The target is a MoaD/ThiS family protein from the Asgard group.

Target sequence: MKVTFSFKGSIFGQKEDLEFNFKEQTTVLEAFRLLIQEIPSLKPLIFEGENSLRSDILVMVNQTDVIAMGLLDSPLKEGQEITVLPLAHGGG

Starting nanobody, numbered sequentially: QVQLQESGGGLVQAGGSLRLSCAASGRTSRIRTMGWFRQAPGKEREFVATISWSGVSTYYTDSVKGRFTISRDNAKNTVYLQMNSLKPDDTAVYYCAATHTYLPGPPSPSDLDYWGQGTQVTVSS

Structure prediction before any mutation:
Amino acid sequence: MKVTFSFKGSIFGQKEDLEFNFKEQTTVLEAFRLLIQEIPSLKPLIFEGENSLRSDILVMVNQTDVIAMGLLDSPLKEGQEITVLPLAHGGG
Amino acid sequence: QVQLQESGGGLVQAGGSLRLSCAASGRTSRIRTMGWFRQAPGKEREFVATISWSGVSTYYTDSVKGRFTISRDNAKNTVYLQMNSLKPDDTAVYYCAATHTYLPGPPSPSDLDYWGQGTQVTVSS
Repeated sequence: MKVTFSFKGSIFGQKEDLEFNFKEQTTVLEAFRLLIQEIPSLKPLIFEGENSLRSDILVMVNQTDVIAMGLLDSPLKEGQEITVLPLAHGGG
Repeated sequence: QVQLQESGGGLVQAGGSLRLSCAASGRTSRIRTMGWFRQAPGKEREFVATISWSGVSTYYTDSVKGRFTISRDNAKNTVYLQMNSLKPDDTAVYYCAATHTYLPGPPSPSDLDYWGQGTQVTVSS
């Protein structure tokens, strides 16, 4: 299934969307693990711990904040976009 | 557009080795996956090996595991397939392929956007 990462913010260093073809039943968290495997520089910008994402970012899937809703273990679907952006707290 | 050029094919005796090369040219900055497929006469094109742009993720079809190694040189936009312990069943046209998508796991031919012309590998007994 094709899933796209879209980064909104120059701190991520990604000028273009990144497309992955994941296996069926791949979860949001697993998708981020595969992402940082390919682009290790993103790990400190996205992950706070082994199974936790940073609290100073917003991760949207199908207009849902998956961090706030506790949906990191939810499976992705064909054609979904994962949007990642920094939260506006003045910390950079 | 991306152009792919294979080299390194030829005739080799069973148990021997060959190293295939695939040089990418054109708009290569968005390539995320490169790899090798092969097609024997009368058979469908089959997956051999892929490597991600970072070099971290590699995948092999079961029949070549332990004998073939895929690698890359980003400075040359080139992917290599080191083929050791060659068998007559490895005889095929080997195609380089590439796409703009990260492919975790074994791909099908439809997952690749760009293809080379192929290089013949013949393994004699």

All structures here, and every gain, loss or lack of change in binding, are computational estimates rather than measurements.

## Step 1: S57K

The replacement S57K, in the nanobody's CDR2, was predicted to weaken binding. Ser57 had hydrogen-bonded to Gln37 and Glu38 on a target helix, whereas the lysine variant could not be placed reliably on the target. A positive charge might seem to suit Glu38, but the long side chain was probably a poor substitute for a compact hydroxyl. The starting design remained the reference, the best design so far.

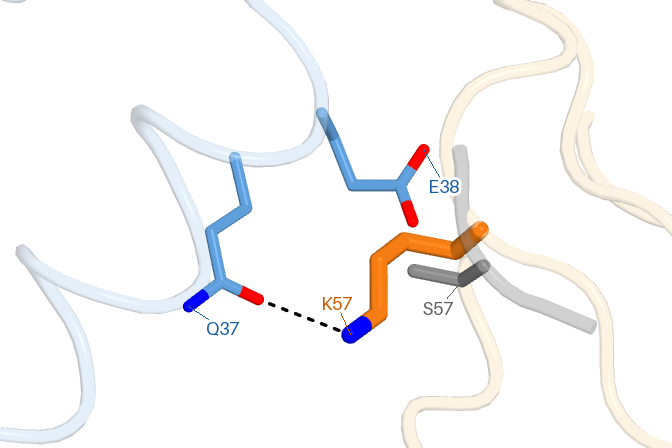
S57K beside the target's Gln37 and Glu38, with the old side chain in gray, the new one in orange and target residues in blue. These views use one predicted model apiece and draw its polar contacts as dashes; some don't hold up in repeat predictions, and the text doesn't count them.

## Step 2: Y102P

Predicted affinity fell sharply with Y102P in CDR3, and the replacement was dropped. Tyr102 had formed backbone-to-backbone hydrogen bonds with the target's Glu19 and Asn21 while resting against Phe20 and Glu38. With proline, no dependable binding arrangement emerged. Proline lacks a backbone NH and restricts the chain's shape, so it probably disrupted the pairing with the target strand.

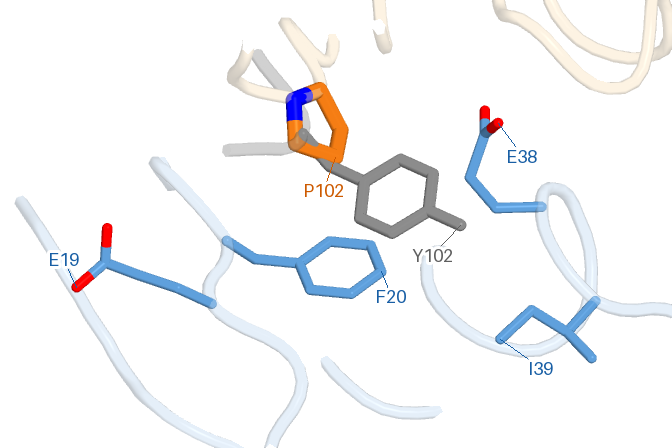
Y102P with the target's Glu19, Phe20, Glu38 and Ile39.

## Step 3: L103R

L103R, also in CDR3, was predicted to be deleterious and was not kept. Arginine lay against the target's Asn21, as leucine had, but its surroundings suffered. The nanobody's Thr101 lost its hydrogen bond to Glu19 and its contact with Asn21, and Asp111 lost its bond to Asn21. The large, charged side chain may have unsettled its neighbors.

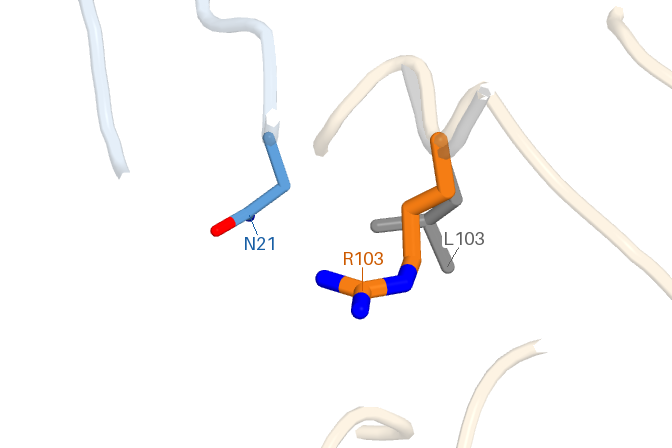
L103R next to the target's Asn21.

## Step 4: S52T

In CDR2, S52T lowered predicted affinity, so serine stayed. Threonine preserved the hydrogen bond to the target's Glu38 and added packing against it. However, the nanobody's Ser57 lost its bond to Gln37, and Pro104 lost contact with Phe20 and Phe22. The extra methyl group may have nudged the partners out of alignment.

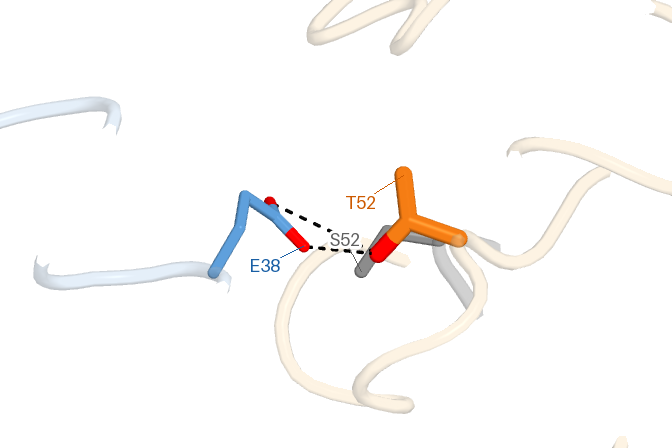
S52T and the target's Glu38.

## Step 5: T101N

The CDR3 replacement T101N was predicted to be strongly deleterious and was discarded. Thr101 had hydrogen-bonded to the target's Glu19 and lain along Glu19, Phe20 and Asn21. The modelled complex with asparagine was too uncertain to interpret. Asparagine is less suited than threonine to an extended backbone, which could matter beside a target strand.

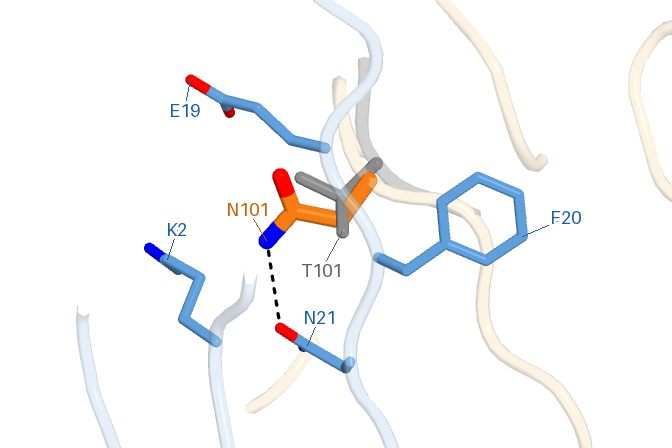
T101N among the target's Lys2, Glu19, Phe20 and Asn21.

## Step 6: P104N

P104N in CDR3 was predicted to be neutral, leaving the reference as it was. Proline had sat against the target's Phe20, Phe22 and Leu34. Asparagine retained the latter two contacts and, having a backbone NH, formed a main-chain hydrogen bond with Asn21. That gain may have been offset by the lost Phe20 contact and the loss of the nanobody's Ser57 bond to Gln37.

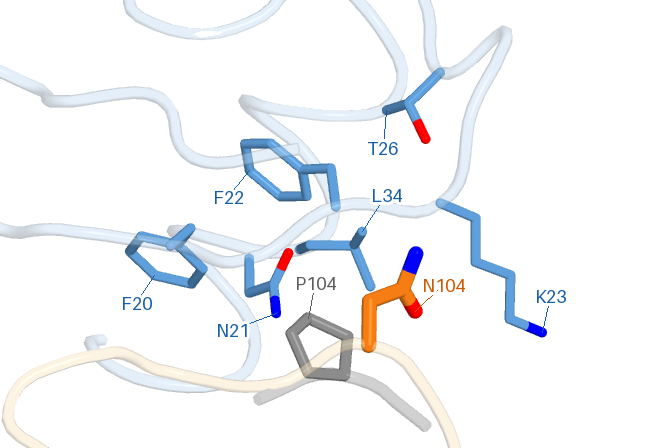
P104N with nearby target residues, including Phe20, Asn21, Phe22 and Leu34.

## Step 7: S57D

With S57D, predicted binding weakened greatly, and serine was retained. In place of the serine's hydrogen bonds to the target's Gln37 and Glu38, there was no trustworthy model of the complex. Aspartate would bring a negative charge close to Glu38 while removing a hydrogen bond donor, which may explain why it fared even worse than lysine.

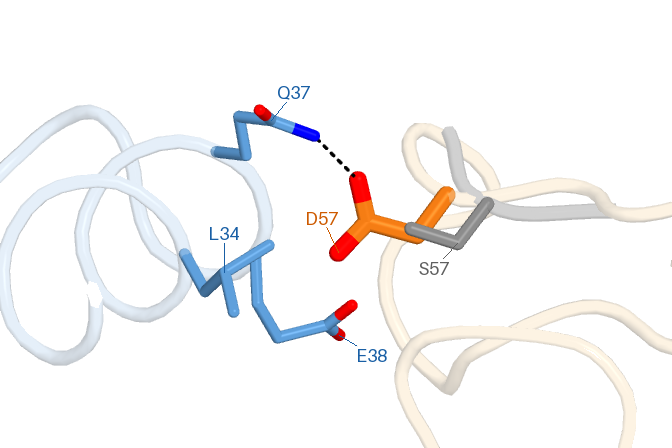
S57D facing the target's Leu34, Gln37 and Glu38.

## Step 8: Y102K

Y102K left predicted affinity about the same and was not adopted. Lysine kept the backbone bonds to the target's Glu19 and Asn21 and the packing against Phe20 and Glu38, although the nanobody shifted. Its Arg32 traded a salt bridge with Glu16 for a bond to the Asp17 backbone, and both Arg32 and Trp53 met Leu18. Meanwhile, Ser57 let go of Gln37, and Leu103 of Asn21. Backbone pairing seemed to matter more at position 102 than an aromatic ring.

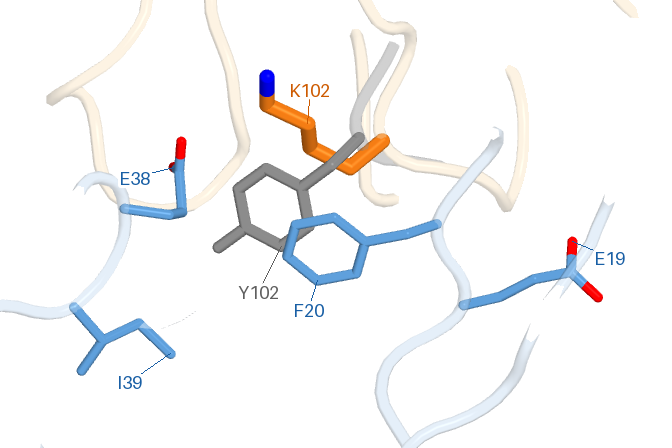
Y102K with the target's Glu19, Phe20, Glu38 and Ile39.

## Step 9: L103Q

L103Q was predicted to strengthen binding greatly, and this design became the reference. Leucine had only rested against the target's Asn21; glutamine kept that contact and added a hydrogen bond. Amides can both donate and accept hydrogen bonds, so glutamine probably matched the asparagine better than leucine, without arginine's bulk and charge.

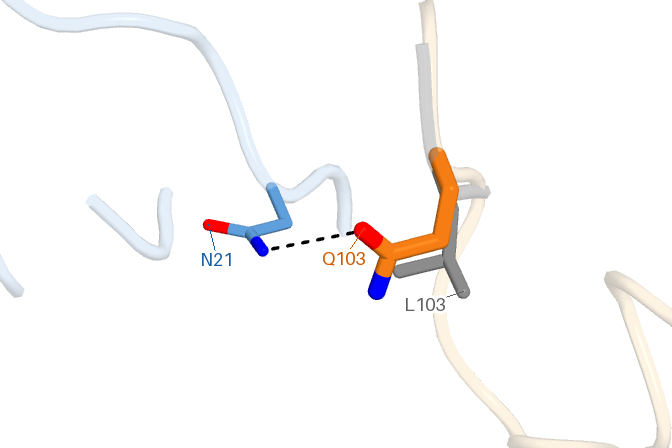
L103Q alongside the target's Asn21.

## Step 10: T101Y

The predicted effect of T101Y was neutral, and threonine stayed. Tyrosine gave up the hydrogen bond to the target's Glu19 but still covered Glu19, Phe20 and Asn21, and also reached Lys2. Broader packing may have compensated for the bond. Tyrosine and threonine are both comfortable in strands, which could explain why they suited this position better than asparagine.

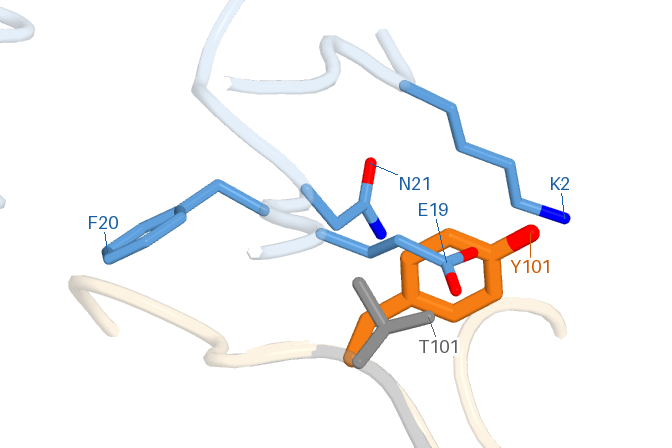
T101Y among the target's Lys2, Glu19, Phe20 and Asn21.

## Step 11: Y102F

Predicted affinity rose with Y102F, which joined Gln103 in the reference. Phenylalanine maintained the backbone bonds to the target's Glu19 and Asn21 and the contacts with Phe20 and Glu38, and it additionally touched Leu18. Removing the hydroxyl may have let the ring settle against that nonpolar side chain in this version of the loop.

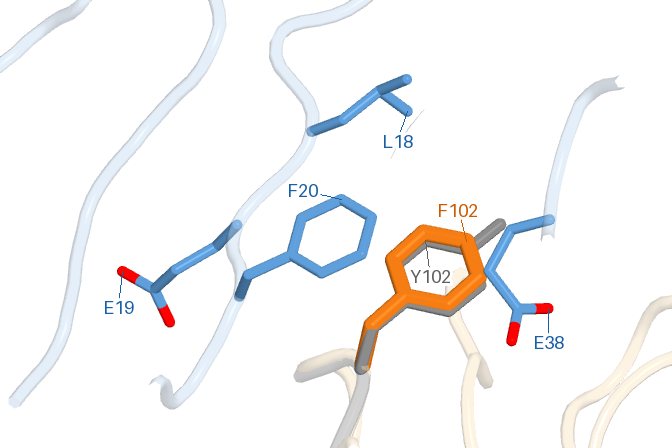
Y102F with the target's Leu18, Glu19, Phe20 and Glu38.

## Step 12: S57T

S57T made no appreciable difference to predicted binding, so the reference stood. Threonine hydrogen-bonded to the target's Gln37 and Glu38 just as serine had. Set beside the lysine and aspartate results, this suggested that the position suited a small, uncharged side chain bearing a hydroxyl.

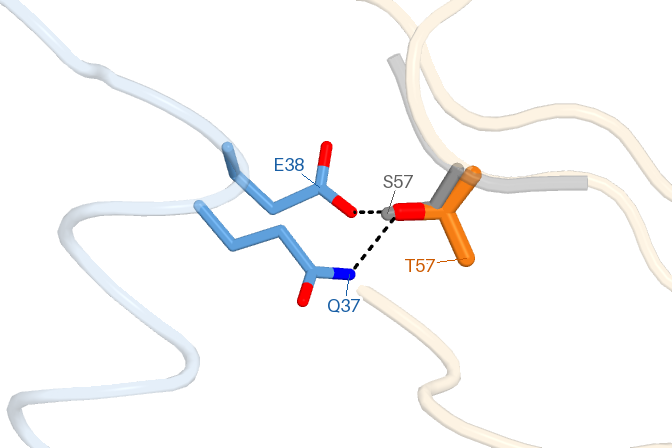
S57T beside the target's Gln37 and Glu38.

## Step 13: R32A

In CDR1, R32A was predicted to be neutral and was not carried forward. Arg32 had formed a salt bridge with Glu16 in a target loop, while alanine made no lasting contact. The nanobody's Arg30 also left Glu16, instead bonding to Gln14 and leaning on Leu18, and Pro104 lost a contact with Asn21. This edge of the interface appeared able to rearrange at little cost.

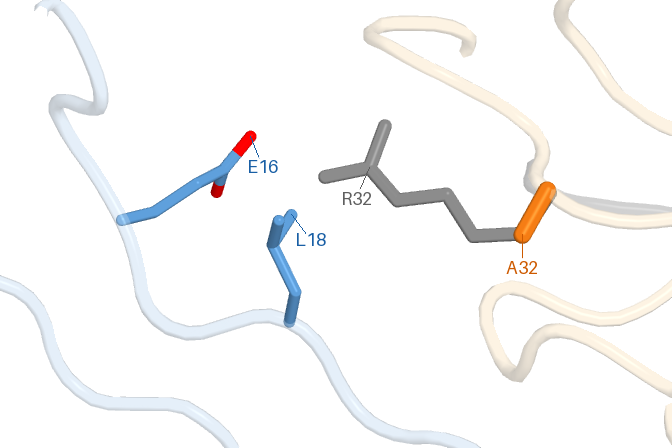
R32A near the target's Glu16 and Leu18.

## Step 14: H100A

Predicted affinity held steady with H100A in CDR3, and histidine was kept. His100 had only grazed the target's Glu19, and alanine had no persistent contact at all. The nanobody's Arg30 lost its packing against Glu16, but the histidine itself seemed to contribute little to the interface.

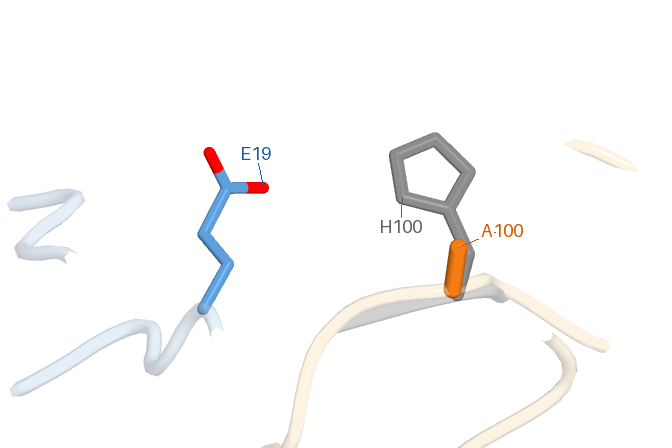
H100A near the target's Glu19.

## Step 15: P104M

P104M was predicted to be beneficial and entered the reference alongside Phe102 and Gln103. Proline had touched the target's Phe20, Asn21, Phe22 and Leu34. Methionine kept the nonpolar contacts, reached Glu38 and formed a backbone hydrogen bond with Asn21. Elsewhere in the nanobody, Ser54 gained packing against Glu38, while Ser57 lost its bond to Gln37 and Phe102 left Leu18. Methionine probably helped by combining the backbone bond seen with asparagine and a side chain suited to a hydrophobic patch.

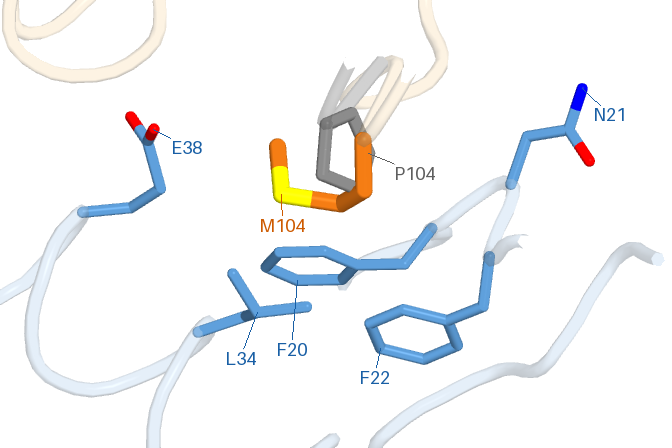
P104M with the target's Phe20, Asn21, Phe22, Leu34 and Glu38.

## Step 16: S54Y

The CDR2 replacement S54Y was predicted to weaken binding and was set aside. Ser54 had both hydrogen-bonded to and nestled against the target's Glu38, but tyrosine merely brushed Glu38 and Ile39. Its hydroxyl, at the far end of a ring, was probably out of position to take over. A regained salt bridge between the nanobody's Arg32 and Glu16 did not make up the difference.

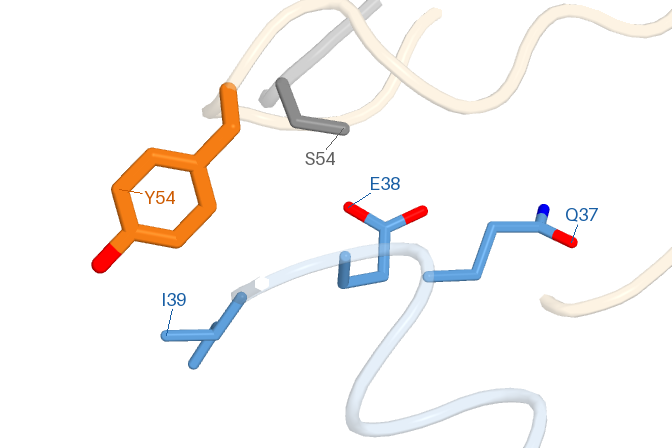
S54Y by the target's Gln37, Glu38 and Ile39.

## Step 17: F102Y

The reversal F102Y was predicted to be neutral, and phenylalanine remained. Both residues paired with the backbone of the target's Glu19 and Asn21 and lay against Phe20 and Glu38. Phenylalanine's earlier advantage may have depended on the Leu18 contact, which had disappeared when the nanobody gained Met104.

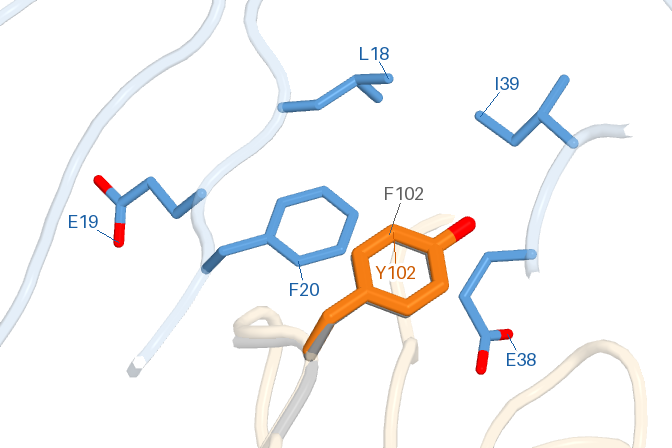
F102Y with the target's Leu18, Glu19, Phe20, Glu38 and Ile39.

## Step 18: M104V

M104V brought little change in predicted affinity, so the reference kept methionine. Valine preserved the backbone bond to the target's Asn21 and touched Asn21, Phe22 and Leu34, but no longer reached Phe20 or Glu38. A nonpolar side chain with a free backbone NH appeared sufficient, even without methionine's length.

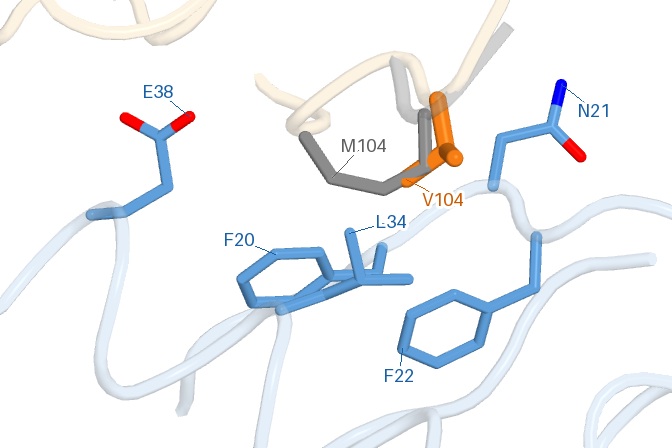
M104V with the target's Phe20, Asn21, Phe22, Leu34 and Glu38.

## Step 19: S52P

Predicted affinity fell with S52P, which was not retained. Proline touched the target's Glu38 but could not reproduce serine's hydrogen bond to it. The nanobody's Ser57 recovered its bond to Gln37 and Phe102 met Leu18 again, without rescuing the result. Together with the threonine variant, this suggested that both serine's hydroxyl and its small size mattered.

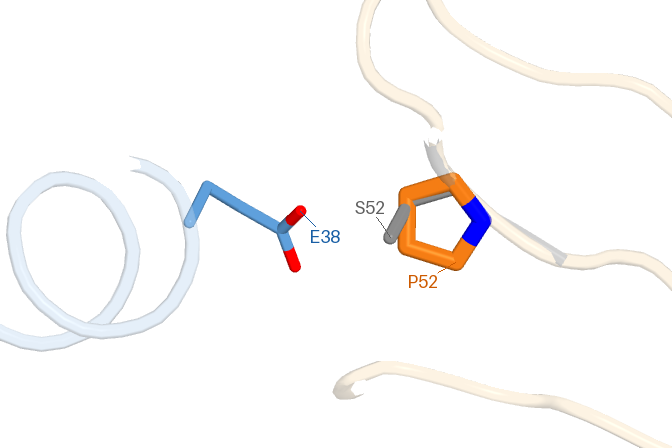
S52P and the target's Glu38.

## What this target wants from a binder

The best design carried Y102F, L103Q and P104M. It was predicted to bind far more strongly than the starting nanobody, with a confidently modelled interface.

Final sequence: QVQLQESGGGLVQAGGSLRLSCAASGRTSRIRTMGWFRQAPGKEREFVATISWSGVSTYYTDSVKGRFTISRDNAKNTVYLQMNSLKPDDTAVYYCAATHTFQMGPPSPSDLDYWGQGTQVTVSS

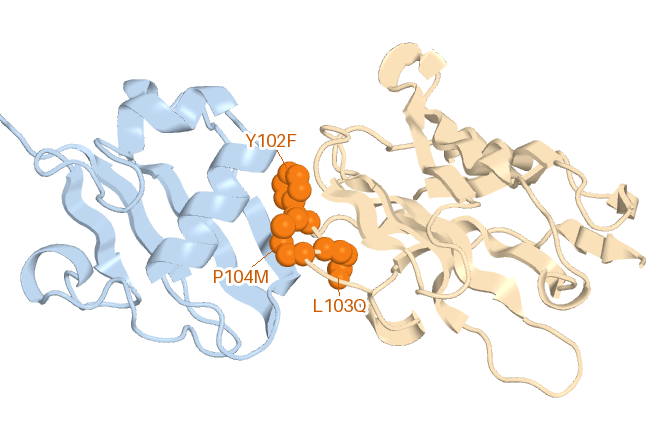
The whole final complex, with the target in pale blue, the nanobody in pale orange and side chains that differ from the start as orange spheres.

The predictions favor a CDR3 whose positions 101 to 104 run along the target strand, pairing backbones with Glu19 and Asn21. Position 101 suits threonine or tyrosine. Position 102 needs a backbone free to hydrogen-bond and a side chain that covers the target's Phe20 and Glu38: phenylalanine or tyrosine serves, and lysine was tolerated. Glutamine at 103, bonding to Asn21, gave the largest predicted gain. Position 104 does best with a nonpolar residue that has a backbone NH, such as methionine or valine, against the target's Phe22 and Leu34.

In CDR2, the predictions favor small hydroxyl side chains around the target's Glu38: serine at 52 and 54, and serine or threonine at 57. The nanobody's Arg32 and His100, and the salt bridges to the target's Glu16, appear less important.

The computed results argue against proline at 102 or 52, threonine at 52, tyrosine at 54, asparagine at 101, arginine at 103, and either charge at 57, especially a negative one.